Side-chain replacements in a nanobody against a fungal cupin protein

The target is an (S)-ureidoglycine aminohydrolase cupin domain-containing protein from Agaricales: MRLRNWKETVAPTIEDTLRDVHPHTLEEGFHWYAPPGQHVWIKCGDEEGKNVKWRQGTIGGEGDMVFCPMGPFRTYEVYYTVKRKEYKVLMTPGLQPELKPDTPEVRELLRQDGVFI

The starting binder is a nanobody of 121 residues: EVQLVESGGGLVQPGGSLRLSCAASGFTFSITTMAWYRQAPGKGRELVAGISDDLITYYADSVKGRFTISRDNAKNTLYLQMNSLRPEDTAVYYCAANQRDYITGGLILHWGQGTLVTVSS

Structure prediction before any mutation:
């Protein structure tokens, strides 16, 4: 896996996402550009916070910049469905390992973790 | 149930000062990262300043040195001191609370209704 130094970038560029970088584990984050409509995987629970698992989702649009002590980060809208109800959350690729792009490399990691896809 | 109520906006001449306040309720303010955003007419919303629970601060380059963010955890209140105001600071200013969603690990931004700041001669 090849990650940019998170402290040196506020938001990814397209060039950063085109460098064939991918995570080596589901527990690590890596920085990637999340264009609208990109298919993703999100690790989340149901409405009650139970049944935490990897679920399919999609990137909507850019959200607001968010401050945290490590600096401001661009957020992205992530849409996903639980029991036929659609949800939206704001997430930052790389900062939150619970968000992964839907790529062959990520699908292989999910399969190794017991996620049937 | 999260409520954020801004106050202190108004009309001021260039070079003037204003102090914005944001009264917070419905969450544990003392452990929550807080921020001020603004939205000028015809423009997108932008992050102006932020402050963490351990008092690490951030300022946008356009306001650095002129604006000061602070918090009073005993009063559940966030402040923005705005000095040396310029016409380009004219905007609706929003208080925001940045909370982590433990279900998704994602971020939830709670917003106030906003307070208008107009800087005009």
């Amino acid at each position: 896996m090849r990650l940019r130094n998170w402290k040196e970038t506020v938001a990814p560029t397209i060039e950063d996402t085109l460098r064939d970088v991918h995570p080596h584990t589901l527990e690590e984050g890596f920085h990637w550009y999340a264009p609208p409509g990109q298919h993703v995987w999100i690790k989340c629970g149901d409405e009650e916070g139970k049944n935490v698992k990897w679920r399919q989702g999609t990137i909507g649009g850019e959200g607001d910049m968010v401050f945290c002590p490590m600096g401001p980060f661009r957020t992205y809208e992530v849409y996903y469905t639980v029991k036929r109800k659609e949800y939206k959350v704001l997430m930052t690729p790389g900062l939150q390992p619970e968000l992964k792009p839907d790529t062959p490399e990520v699908r292989e990691l999910l399969r190794q973790d017991g996620v049937f896809i | 149930e999260v409520q954020l109520v801004e106050s202190g906006g108004g009309l001021v001449q260039p070079g003037g000062s204003l102090r914005l306040s944001c009264a917070a309720s419905g969450f544990t303010f003392s452990i929550t990262t807080m921020a001020w955003y603004r939205q000028a007419p015809g423009k997108g919303r932008e992050l102006v300043a932020g402050i963490s629970d351990d008092l690490i601060t951030y300022y946008a380059d356009s306001v650095k040195g002129r604006f000061t963010i602070s918090r009073d955890n005993a009063k559940n209140t966030l402040y923005l001191q705005m000095n040396s105001l310029r016409p380009e600071d004219t905007a609706v200013y929003y208080c925001a609370a940045n909370q982590r969603d433990y279900i998704t690990g994602g971020l939830i931004l709670h917003w106030g209704q906003g307070t208008l700041v107009t800087v005009s001669s």

The site combines strands and loops. On one side, the nanobody's framework, CDR1 and CDR2 meet the target loop from D64 to P72, with binder T33, L47 and Y58 gathered around target F67. On the other, CDR3 lies against target I42, C44, Y80 and V89 and pairs its backbone with those of target G45 and L90. Residues are numbered sequentially along each chain, without an antibody scheme.

All structures here are computer models, and every effect on binding is predicted from them, not measured. Each design is made from and compared with the best so far, called the reference.

1. What does N98L/G105E do to the starting nanobody? Predicted affinity is higher, and this design becomes the reference. Binder position 98 trades a hydrogen bond to the backbone of target F67 for nonpolar contact with target V66. E105 keeps the backbone bond to target Q96 and rests against target E98, despite their like charges. The leucine contact is a plausible source of the gain, but the replacements come together, so neither can claim it.

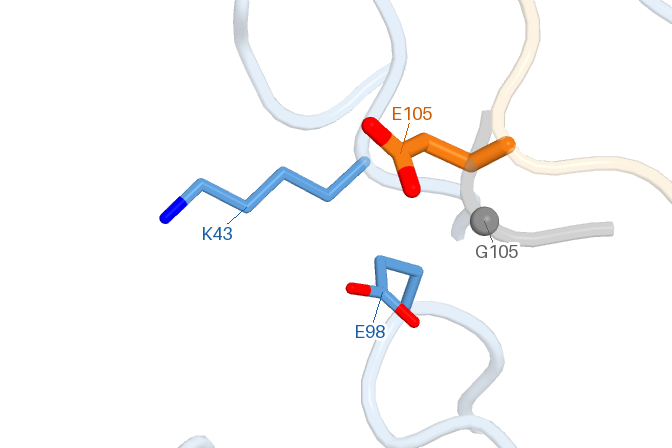
G105E near target K43 and E98, with the old residue in gray, the new one in orange and the target's residues in blue. Dashes in these pictures mark polar contacts in a single prediction; a bond that most other predictions lack is treated as absent in the text.

2. How does I103R/I108V compare? It is expected to be a stronger binder, and both replacements are carried forward. Where I103 only grazed the target, R103 makes a backbone hydrogen bond with target G45 and lies against E47 and Y87. Binder Y102 also gains a bond to the backbone of target E47, although binder R100 loses a salt bridge to target E98. Position 108 has no lasting contact before or after, which suggests that the benefit comes from a long, positive side chain beside an acidic loop.

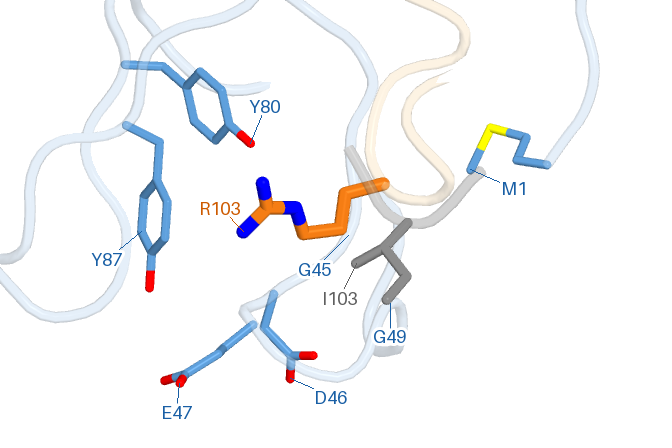
I103R among target G45, D46, E47, Y80 and Y87.

3. What happens in CDR2 with G50I/Y58R? Predicted affinity is far lower, and the complex cannot be modelled reliably. In the reference, binder Y58 covers target F67 and P72, while G50 sits at the edge of F67. Losing the aromatic ring or crowding the glycine's space could each be responsible.

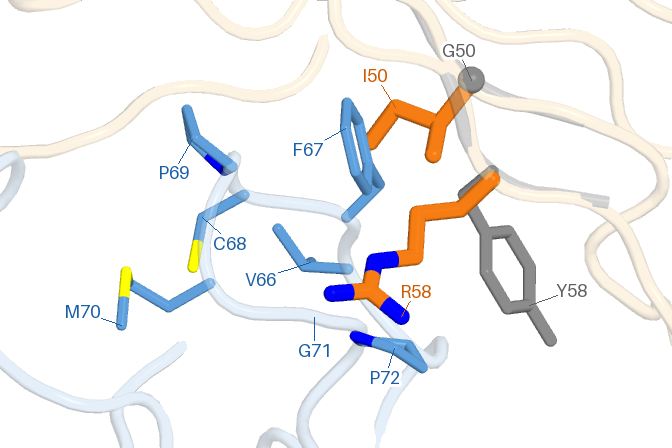
G50I/Y58R laid onto the reference pose, beside target F67, P69 and P72.

4. Where does I56M/R103N leave us? With a design expected to bind more weakly. M56 touches target P69 just as isoleucine did. N103 keeps the backbone bond to target G45 and adds a bond to the backbone of E47, but gives up arginine's packing against E47 and Y87. Binder D101 and Y102 lose contacts too, so the shorter side chain may support this stretch of CDR3 less well.

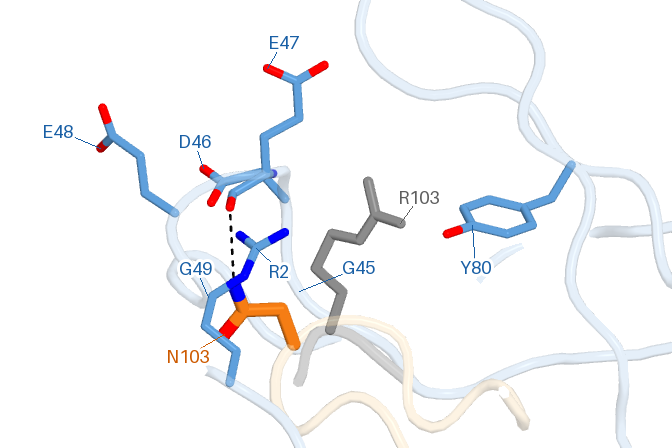
R103N beside the target's G45 to G49 loop and Y80.

5. Binder E105 sits close to target E98, so what follows from E105H? Predicted affinity is about the same, and the reference keeps its glutamate. Histidine removes the pairing of like charges and forms a hydrogen bond with target E98. That looks like better chemistry, yet the outcome suggests that the repulsion costs little here.

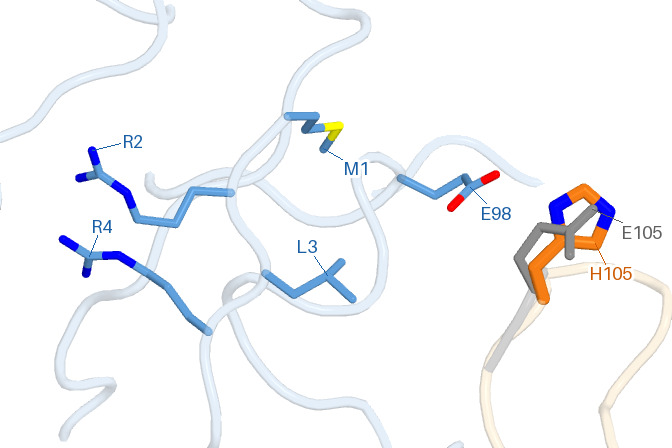
E105H with target E98 and residues M1 to R4.

6. What about a ring in place of a branched chain, L107F? This design is expected to be a stronger binder and takes over as the reference. The backbone bond to target L90 stays, while the side chain shifts from touching target F73 to touching V66, L90 and L95. As the only replacement, it earns the credit, probably because phenylalanine fills this nonpolar patch more fully.

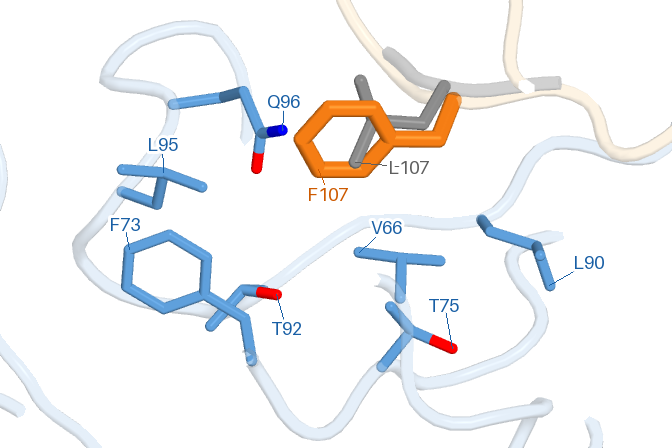
L107F among target V66, F73, L90 and L95.

7. Does T57F/Y102R change anything? Yes, predicted affinity is higher, and both replacements are kept. Binder position 57 only brushes target F67 with either side chain. R102 retains the bond to the backbone of target E47 but sheds tyrosine's packing against E48 and G49. Nearby, binder D101 and R103 gain hydrogen bonds to target Y80, while F107 loses its packing with target V66 and L90. Extra positive charge may suit the acidic loop, though neither replacement is tested alone.

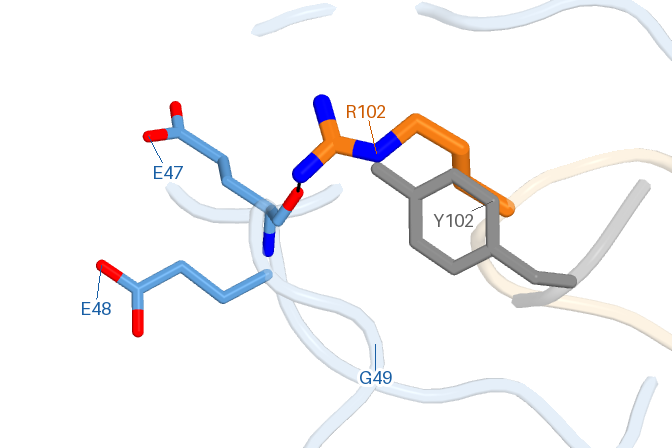
Y102R beside target E47, E48 and G49.

8. What if two starting residues return, as R103I/F107L? A far weaker binder is expected, and no dependable pose emerges. The design removes the arginine that lay along target D46, E47, Y80 and Y87, together with the ring at binder position 107. Both losses plausibly matter, but the starting nanobody had a pose with these same residues, so the contacts do not fully explain the result.

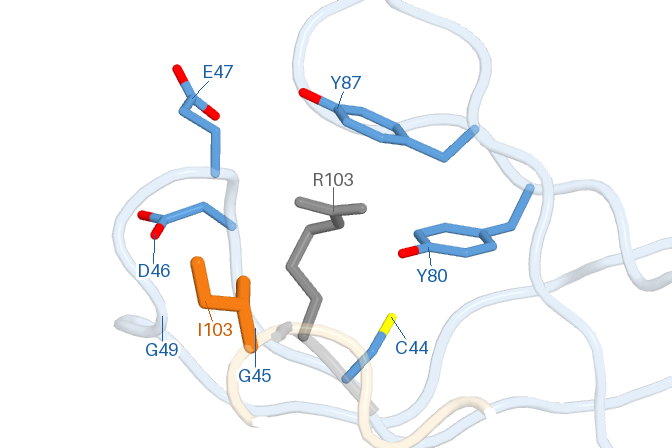
R103I with target D46, E47, Y80 and Y87.

9. How does histidine behave at that position, in R103H? Predicted affinity is essentially unchanged, and arginine stays. H103 preserves the backbone bond to target G45, the hydrogen bond to Y80 and the packing against Y80 and Y87, and it also reaches target C44 and V82. Engaging these tyrosines may therefore matter more than carrying a full positive charge.

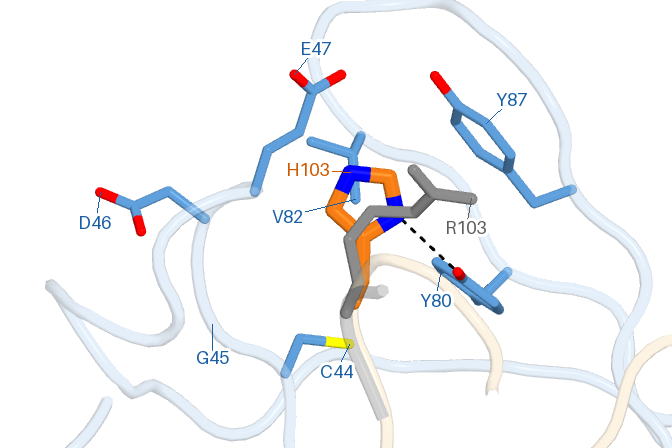
R103H among target C44, G45, Y80, V82 and Y87.

10. What should we expect of F57S/L98I? Predicted affinity is lower. Binder position 57 remains at the margin of target F67. I98 keeps the contact with target V66 and adds F67, but binder L47 loses its own contact with that ring. Isoleucine's branch near the backbone may disturb the fit around F67, though the serine could also contribute.

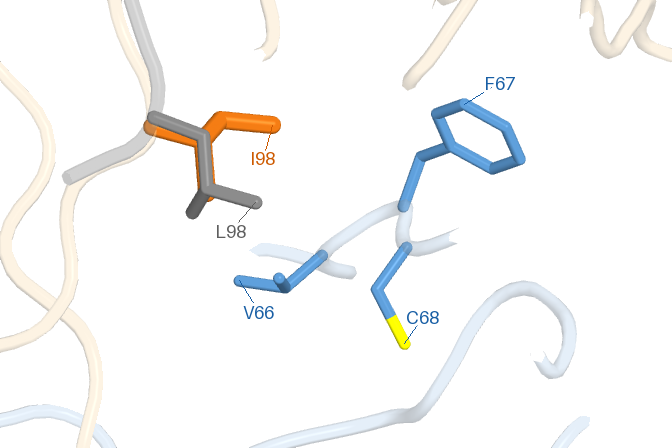
L98I beside target V66, F67 and C68.

11. And G50H/T104R? It is expected to be a far weaker binder, with no trustworthy placement on the target. Binder T104 had nestled against target I42, C44 and Y80, a largely nonpolar spot that seems ill suited to a long, charged side chain. This is also another large drop involving a bigger residue at binder position 50, so either replacement could be the cause.

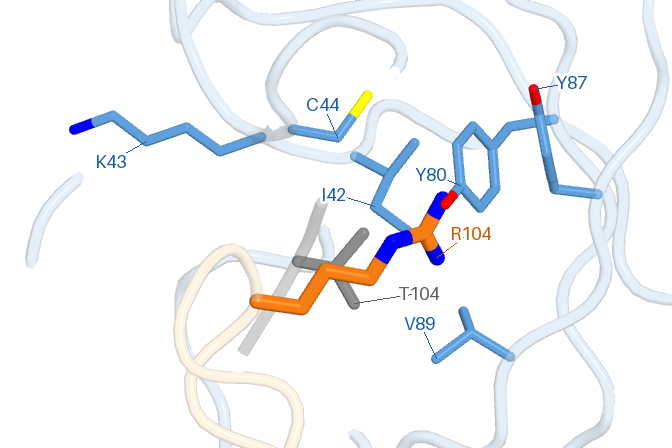
T104R laid onto the reference pose, among target I42, C44, Y80 and V89.

12. What comes of enlarging one residue and trimming another, in Y58W/T104S? Predicted affinity holds about level, and the reference stands. W58 covers target F67 and P72 as tyrosine did. S104 still touches target C44 but no longer reaches I42 or Y80. Both conservative replacements appear tolerated, unless a gain from one hides a loss from the other.

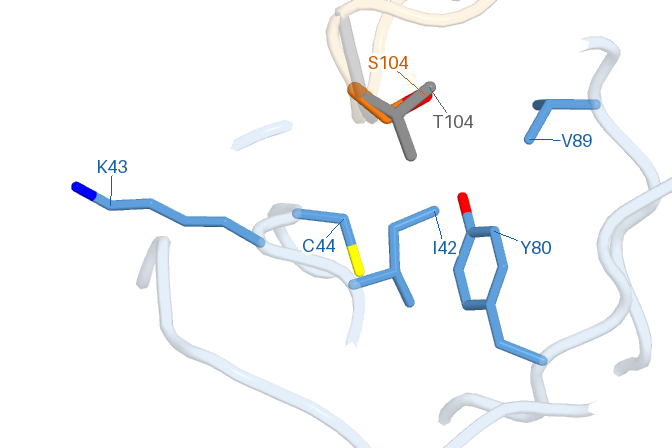
T104S with target I42, C44 and Y80.

13. How do two new aromatic rings fare, in L98Y/L109F? Predicted affinity is much lower. Locally, contacts grow: Y98 adds packing and a hydrogen bond at target F67, and F109 adds target V66. Across the interface, however, binder D101 and R103 lose their hydrogen bonds to target Y80. Extra bulk around V66 may shift CDR3 away from that tyrosine, which shows why a replacement must be judged over the whole interface.

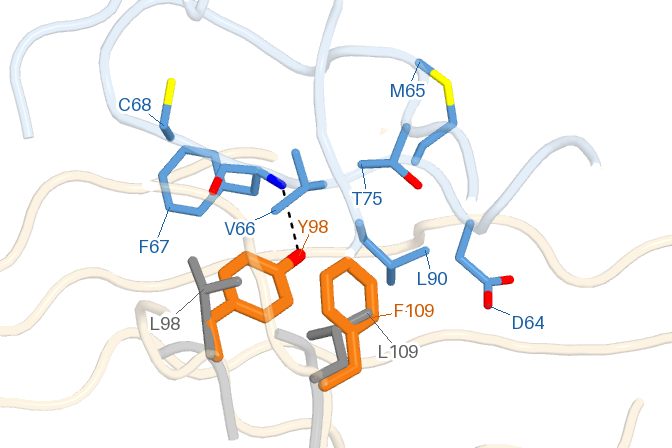
L98Y/L109F near target D64, V66, F67 and L90.

14. What is the effect of removing two acidic side chains, with D101S/E105G? The design is expected to bind more weakly. S101 loses aspartate's hydrogen bond to target Y80 and hardly reaches V89. G105 loses the backbone bond to target Q96 and the contact with E98, and binder R103 also loses its bond to Y80. Although the site is acidic, these specific contacts seem to outweigh any relief from repulsion.

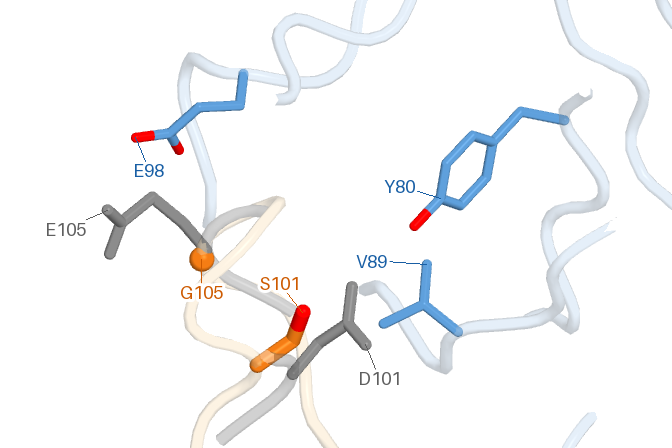
D101S/E105G with target Y80, V89 and E98.

15. Suppose we make L98R/R102H: what then? Predicted affinity is far lower, and the model finds no convincing arrangement. Binder L98 had rested on target V66, and R102 had bonded to the backbone of target E47. Forcing a charge against valine is the likelier problem, since position 102 has made its bond as both tyrosine and arginine, but the effects are not separated.

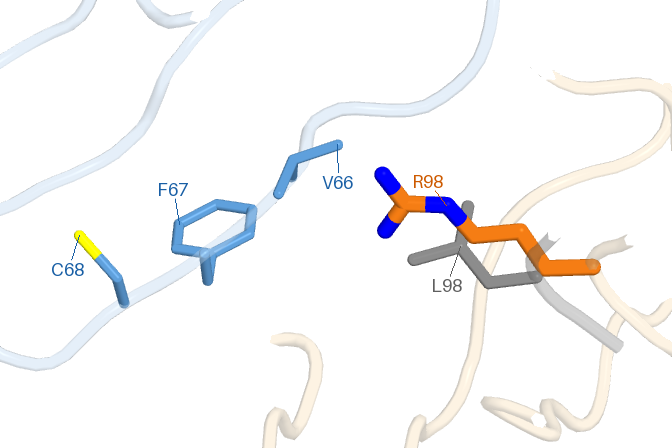
L98R beside target V66, F67 and C68.

16. Which way does T33Y/R103S go? Toward lower predicted affinity. Binder position 33 leaves target F67 for C68 and P69. S103 holds only the backbone bond to target G45, with none of arginine's side-chain contacts, and binder D101 loses its bond to target Y80. As with asparagine, a short residue at 103 seems unable to reach the target's tyrosines, though Y33 may share the blame.

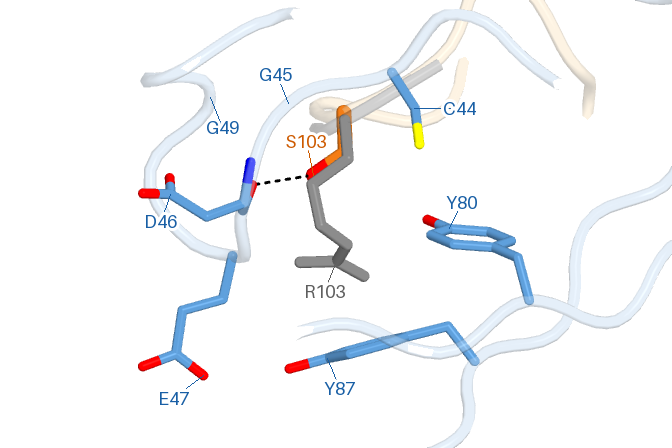
R103S with target G45, E47, Y80 and Y87.

17. What does a pair of glycines do, in R102G/R103G? A much weaker binder is expected, and its position on the target is uncertain. The side chains that faced the target's acidic loop, Y80 and Y87 are gone. Adjacent glycines probably also loosen the CDR3 backbone where it paired with target G45.

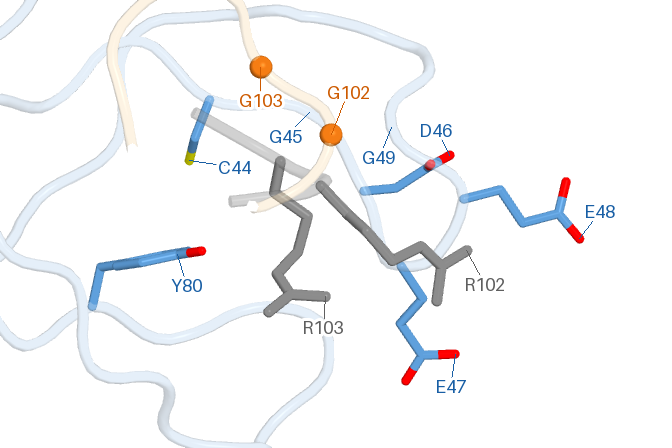
R102G/R103G laid onto the reference pose, beside target C44 to G49 and Y80.

18. What does F107L do by itself? Predicted affinity is lower, in agreement with design 6. Leucine keeps both the contact with target F73 and the backbone bond to L90, so its own partners do not explain the drop. Elsewhere, binder E105 loses its backbone bond to target Q96 and R103 its packing against target Y80, hinting that the larger ring helps seat the loop.

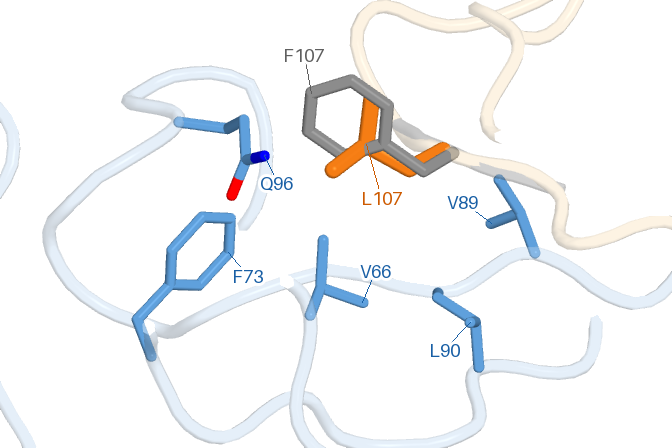
F107L among target V66, F73, L90 and Q96.

19. And when that replacement has a companion, in E105N/F107L? This design is expected to be a far weaker binder. N105 gains a hydrogen bond to target E98 but lacks the backbone bond to Q96, and the side chain at 107 moves from target F73 to L90. The drop exceeds that of F107L alone, so asparagine appears to add a cost in this setting, for reasons the contacts leave unclear.

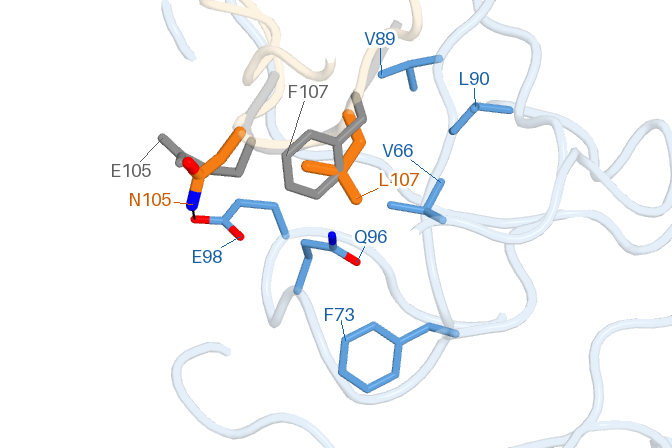
E105N/F107L near target F73, L90, Q96 and E98.

The best design overall is design 7, which carries T57F/N98L/Y102R/I103R/G105E/L107F/I108V. Its interface is modelled with confidence, and its predicted affinity is far higher than that of the starting nanobody.

Its sequence is: EVQLVESGGGLVQPGGSLRLSCAASGFTFSITTMAWYRQAPGKGRELVAGISDDLIFYYADSVKGRFTISRDNAKNTLYLQMNSLRPEDTAVYYCAALQRDRRTEGFVLHWGQGTLVTVSS

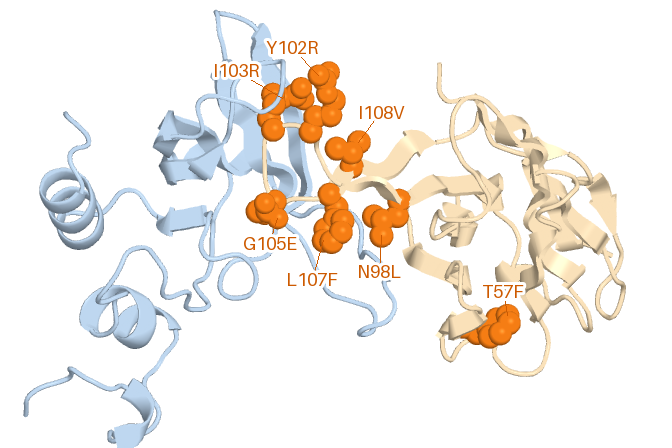
The whole final complex, with the target in pale blue, the binder in pale orange and the side chains that differ from the start as orange spheres.

What, then, does this target want from a binder? The predictions favor a CDR3 held by backbone bonds to target G45 and L90 and settled closely around target Y80. At binder position 103 they favor a side chain that can hydrogen-bond to Y80 and reach Y87, as arginine and histidine both do. Around it, the best design has aspartate at 101, arginine at 102 and a small residue at 104. Phenylalanine is preferred to leucine at 107, the best isolated result, while leucine at 98 suits target V66, and glutamate and histidine serve about equally at 105.

On the other side of the site, the favored designs keep an aromatic residue at binder position 58 over target F67 and P72, and the best retains the framework salt bridge from binder R45 to target D64. Judging from paired replacements, the predictions disfavor short side chains at 103, bulk at 50, arginine at 58, 98 or 104, and rings at both 98 and 109. They also disfavor extra local contacts that come at the expense of the hydrogen bonds to target Y80.